# Building a minibinder against RecX from Rhodospirillales

The target is the regulatory protein RecX from Rhodospirillales, in a sequence that may cover only one of its domains.

Target sequence: MDKKTARKKPRKATQTSLENAALYYLERFATSAENLRDVLMRRVERSVRHHDTDPHEGAAFVDALIVRYLECGLLDDLAFARTQAASMNRRGKSIRAIRARLMQKRVSSADIDDAVEALAQETPSPDLAAAIAYAKKRRLGPWRTREKDEDGREKELAALARSGFSYSIARLIVETEDTADIEAELERS

Starting binder, 85 residues: GEKARELEELWEDFLEDRADLLDIFLRTGRLLRKIADGKAAAGEITPAQADRLFRARLRGLRATYLADLREARREYEENVAEVLS

The two are predicted to dock like this:
Amino acid sequence: MDKKTARKKPRKATQTSLENAALYYLERFATSAENLRDVLMRRVERSVRHHDTDPHEGAAFVDALIVRYLECGLLDDLAFARTQAASMNRRGKSIRAIRARLMQKRVSSADIDDAVEALAQETPSPDLAAAIAYAKKRRLGPWRTREKDEDGREKELAALARSGFSYSIARLIVETEDTADIEAELERS
Amino acid sequence: GEKARELEELWEDFLEDRADLLDIFLRTGRLLRKIADGKAAAGEITPAQADRLFRARLRGLRATYLADLREARREYEENVAEVLS
């Protein structure tokens, strides 16, 4: 234990300690500006409880840091949103699921819209591409490896609906027997 | 005496503050380099454009670092004056 830090409670939220926490986070995670602000404000709140920190001063340190990181490019919400959208889509997530996740990560509706539009330019039918990826993983539709029981198609439709896919896409997956036919449909889009 | 001890502690705190600011500057610079290089690897910009982007951002970062060093020194000098008053 260093004598300079002889305190047995959380470190005080100073300008330097907040910046160290921010850099530690960014070295490990991509994130939005508002989400990082929330992370840092939790440190300020702990400091208020344990060090008599002025919460307004702490918030000002955080806000100034966020502005600087946006100006220098360490934070870029649109780049974050576009990268996340592409990654999620490749892993079988629908546009609906992508929007929900980006909202949860505190990305603005304008940046979410832009990221979704960018995804559609690279992947003309992103929901179909995602549904195919999902169905392959879950062995649904033409990728099923089990005999269809009486309720099997209905259960597959329900699974796709719960994952956020439209009824038309879910029906296409479930009712098509040949994987080549679905892949041809993706190529046409 | 007591004042000498206090002044020594202030000096050592100032040196630690300077070391922290340098560490932050270097880490921020590495992240900015990684971002610029990532854009070039993705084909968004050329390697030459990535170098120009990084250098422009580094200039701003250096200006902030120098301003923070000046503030740390000013705070140190104010604390010394308080001890001596």

Every structure here, and every verdict on whether a change strengthens or weakens binding, is computed, not measured.

## The first helix, positions 35 and 24

The first mutant carries I35T, on the binder's first helix. Predicted binding is much weaker. In the parent sequence, I35 lies against L74, a leucine in a loop of the target. Threonine is smaller and more polar, so it probably offers that leucine less greasy surface. The model no longer settles on a placement for the mutant, so no new contacts can be read.

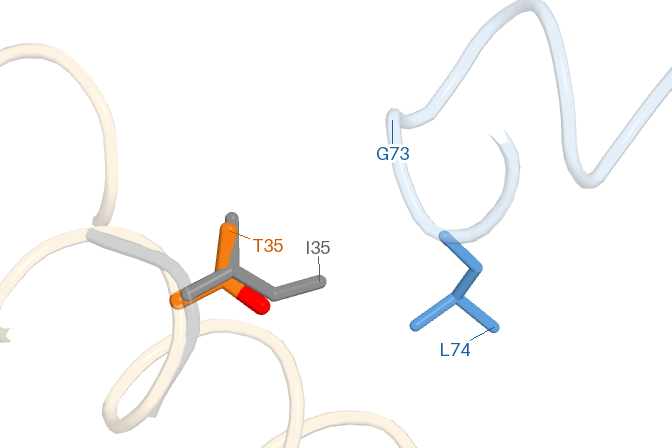
Close-up of I35T, with the binder's old side chain in gray, the new one in orange, and target residues G73 and L74 in blue. In every panel, a dashed line is a polar contact in that particular model; the discussion ignores those that don't recur across predictions.

Another mutant combines I24L, on the first helix, with T64V, on the second. Predicted binding is again much weaker than for the parent sequence. I24 sits against the target's E19 and L23, while T64 makes only a marginal contact with the target's R68. Leucine is as greasy as isoleucine but differently shaped, which may matter at position 24. Since the two changes came together, neither can be blamed alone, and the mutant has no reliable modelled pose.

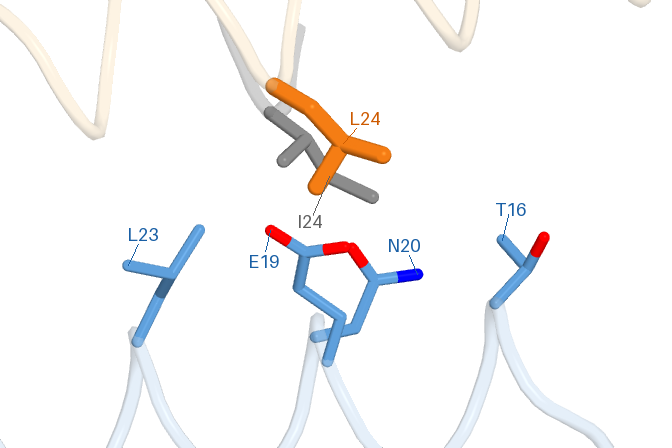
Close-up of I24L, with target residues T16, E19, N20 and L23.

## The first helix, position 28

T28I changes a residue one helical turn along from I24. Predicted binding is much stronger, and the mutant becomes the parent sequence. The old threonine touches only the target's L74. The new isoleucine reaches L74, L23 and Y69, three residues with substantial nonpolar surface. A larger, fully nonpolar side chain probably suits these neighbors better than threonine, with its hydroxyl group.

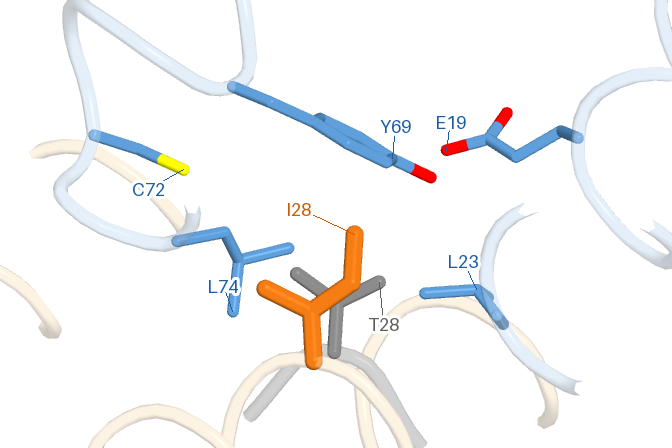
Close-up of T28I, with target residues E19, L23, Y69, C72 and L74.

With isoleucine now in the parent sequence, I28F tries an aromatic ring at the same position. Predicted binding is much weaker. Phenylalanine is also nonpolar, so greasiness alone doesn't secure the contacts with L23, Y69 and L74. Its bulkier ring may simply be too large here, though without a dependable pose the clash, if there is one, can't be seen.

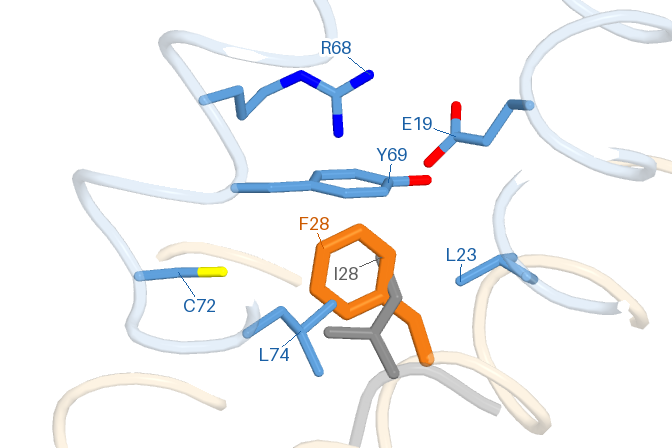
Close-up of I28F, with target residues E19, L23, R68, Y69, C72 and L74.

I24V and I28L are made together, altering two neighboring contacts on the same helix. Predicted binding is much weaker than for the parent sequence. Valine is smaller than the isoleucine that meets the target's E19 and L23, and leucine has a different shape from the isoleucine that meets L23, Y69 and L74. Either change could be responsible, or both, and the model gives no trustworthy arrangement to separate them.

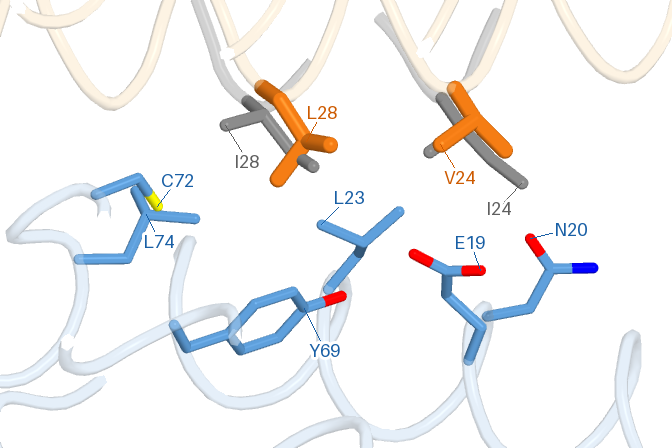
Close-up of I24V and I28L, with target residues E19, N20, L23, Y69, C72 and L74.

I28D puts a negative charge at position 28. Predicted binding is much weaker. Where isoleucine meets L23, Y69 and L74 on the target, aspartate brings a short, charged side chain that is likely a poor match for mostly nonpolar surroundings. Here too, the binder's position on the target becomes uncertain.

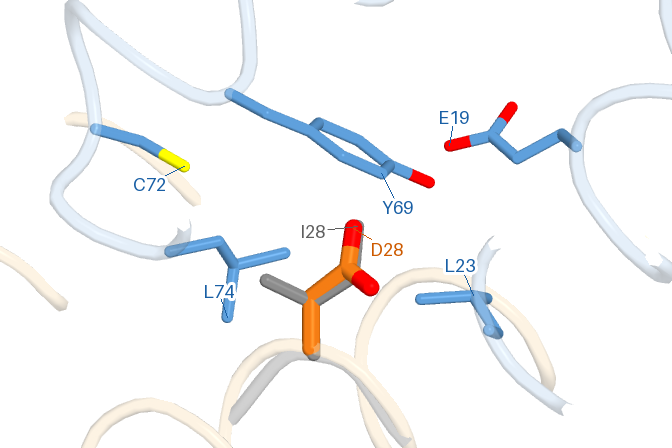
Close-up of I28D, with target residues E19, L23, Y69, C72 and L74.

## Positions 31, 78 and 27

L31F swaps one large nonpolar side chain for another on the first helix. Predicted binding is much weaker. The parent's L31 rests against the target's L26, E27 and L74. Phenylalanine keeps the nonpolar character but adds a rigid ring, which this spot may not accommodate. The prediction offers no firm pose in which to check.

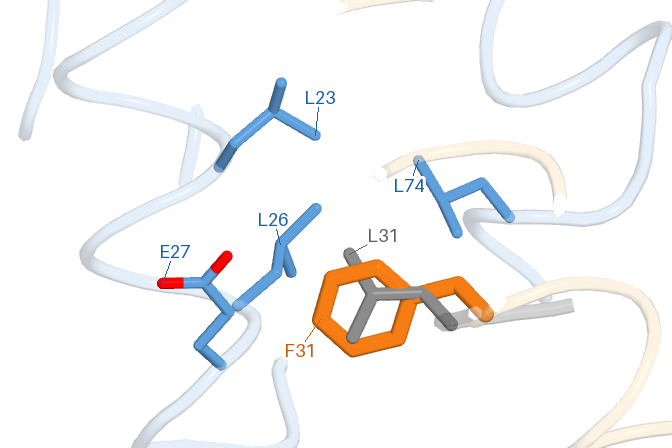
Close-up of L31F, with target residues L23, L26, E27 and L74.

E78R reverses a charge on the binder's second helix. Predicted binding is stronger, and this mutant becomes the parent sequence. Neither the old glutamate nor the new arginine holds a steady contact with the target, so the contacts don't explain the gain.

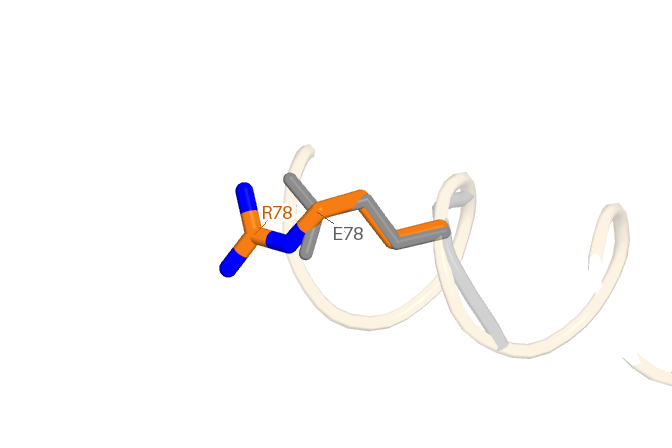
Close-up of E78R, where no target residue is close enough to be drawn.

L31A returns to the first helix and trims leucine to a much smaller side chain. Predicted binding is much weaker than for the parent sequence. Alanine is still nonpolar, but it probably leaves too little surface to cover what L31 covers on the target's L26, E27 and L74. The mutant's own contacts can't be judged, because its placement is unsure.

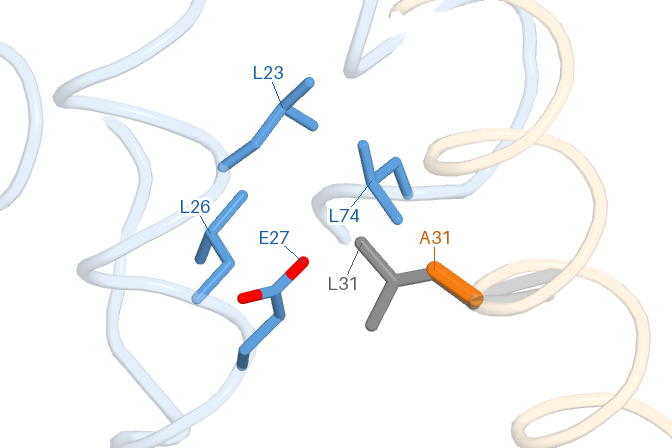
Close-up of L31A, with target residues L23, L26, E27 and L74.

R27M replaces a charged side chain with an uncharged one of similar length. Predicted binding is much weaker. The parent's R27 does several jobs: it forms a salt bridge with the target's E27, hydrogen-bonds to N20 and lies against L23. Methionine could still touch L23, but it can't pair with E27's charge, which is a likely reason for the loss. The modelled complex is too uncertain to show what remains.

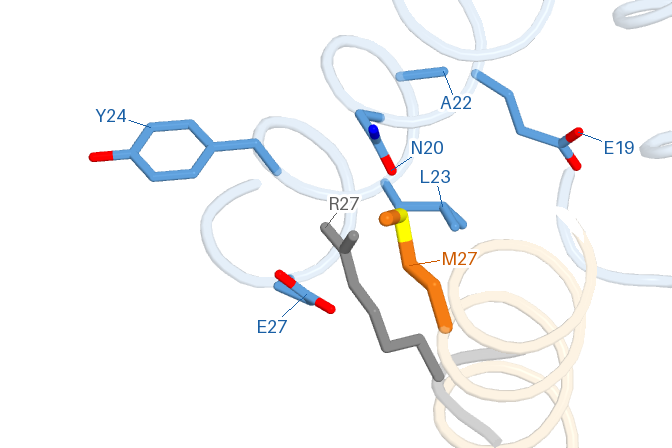
Close-up of R27M, with target residues E19, N20, A22, L23, Y24 and E27.

## Charge at positions 28 and 27

I28R places a positive charge at position 28. Predicted binding is much weaker, though this time the new contacts are visible. R28 forms a salt bridge with the target's E19 and still touches L23 and L74, but it loses Y69 and sits close to R68, which carries the same charge. That repulsion may outweigh the new salt bridge. Elsewhere, the binder's D17 loses its salt bridge with the target's K12, and L32 loses its contact with G73.

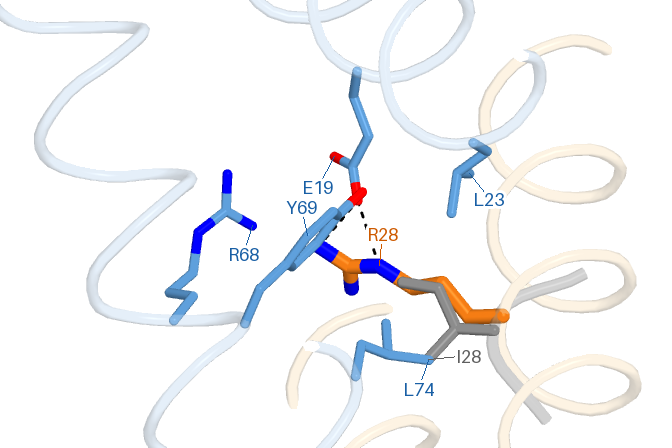
Close-up of I28R, with target residues E19, L23, R68, Y69 and L74.

R27K keeps the positive charge at position 27 but changes the group that carries it. Predicted binding is weaker than for the parent sequence, by less than with R27M. Lysine keeps the hydrogen bond to the target's N20 and the contact with L23, yet the salt bridge with E27 disappears. Losing that charge pairing is a plausible cause. The neighboring I28 also loses its contact with Y69.

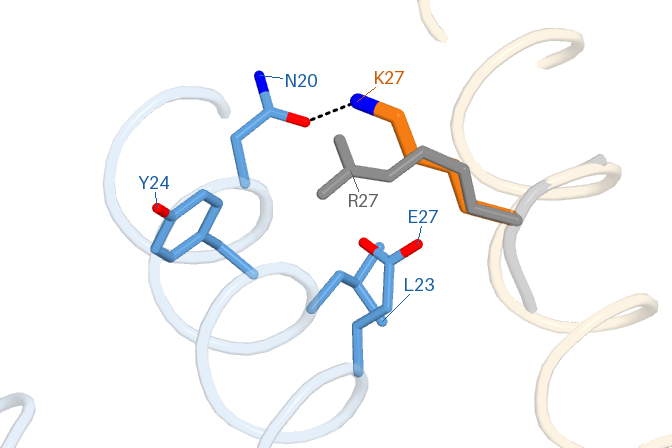
Close-up of R27K, with target residues N20, L23, Y24 and E27.

## Away from the main contacts

E6K and D13L are made together near the start of the first helix. Predicted binding is much weaker. In the parent sequence neither residue holds a steady contact with the target, and the mutant has no settled pose, so the contacts don't explain the drop or divide it between the two changes.

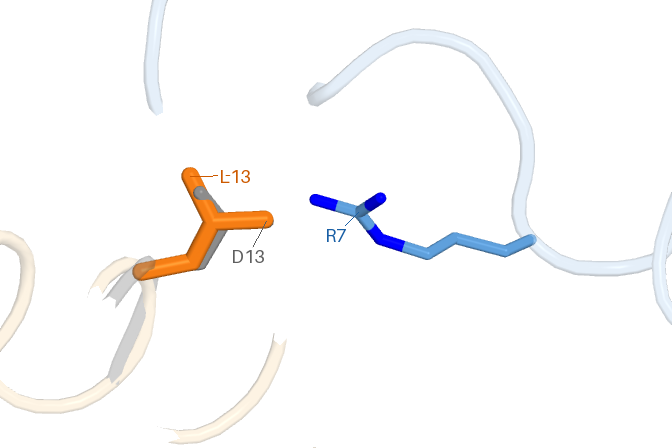
Close-up of D13L, with target residue R7.

L26E, on the first helix, is paired with L61P, on the second. Predicted binding is stronger, and the double mutant becomes the parent sequence. Neither original leucine holds a steady contact with the target. The new P61 touches the target's C72, while E26 still touches nothing there. Around them, R27 gains a hydrogen bond to the backbone of N20 and R57 gains contact with C72, while I28 loses Y69 and L32 loses G73. The contact made by P61 may help, but the pairing leaves the credit undivided.

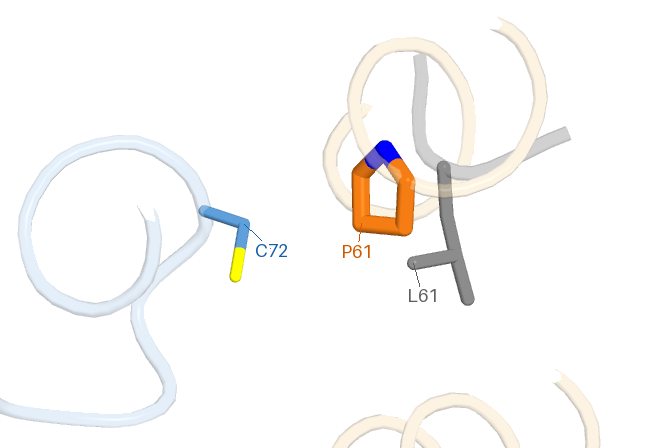
Close-up of L61P, with target residue C72.

E82D shortens an acidic side chain on the second helix. Predicted binding is essentially unchanged, and the parent sequence stays in place. Neither version holds a steady contact with the target, and the charge is the same, which fits the flat result.

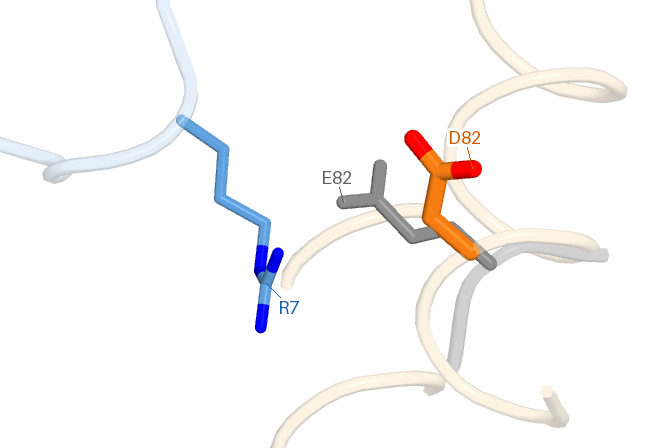
Close-up of E82D, with target residue R7.

The best design is therefore the parent sequence carrying T28I, E78R, L26E and L61P, with predicted binding much stronger than the starting binder's.

Final sequence: GEKARELEELWEDFLEDRADLLDIFERIGRLLRKIADGKAAAGEITPAQADRLFRARLRGPRATYLADLREARREYERNVAEVLS

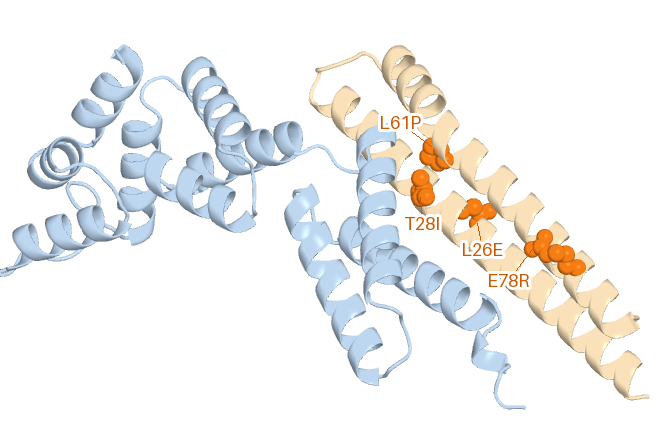
The whole final complex, with the target in pale blue, the binder in pale orange, and the side chains that differ from the start as orange spheres.

## What this target wants from a binder

The predictions favor a first helix with a nonpolar face against the target's L23, L26 and L74. Position 28 does best with isoleucine: threonine is weaker, and phenylalanine, aspartate and arginine are much weaker. Leucine there failed only alongside I24V, so its own effect is open. Contact with Y69 isn't essential, since the final design lacks it.

Position 31 favors leucine over both a bulkier ring and a small alanine, and position 35 favors isoleucine over threonine. Isoleucine at 24 looks worth keeping, though both replacements came with a second change.

Position 27 calls for arginine, which meets both N20 and E27 on the target; lysine is weaker and methionine much weaker. The final model also pairs the binder's D17 and E75 with the target's K12, so acidic residues suit that corner, though neither was varied.

Away from these contacts, E78R helps for reasons the contacts don't show, and the benefit of L26E with L61P belongs to the pair. What to avoid is charge at position 28, a change of size at 31, and the assumption that residues without contacts are free to change: E6K with D13L was costly.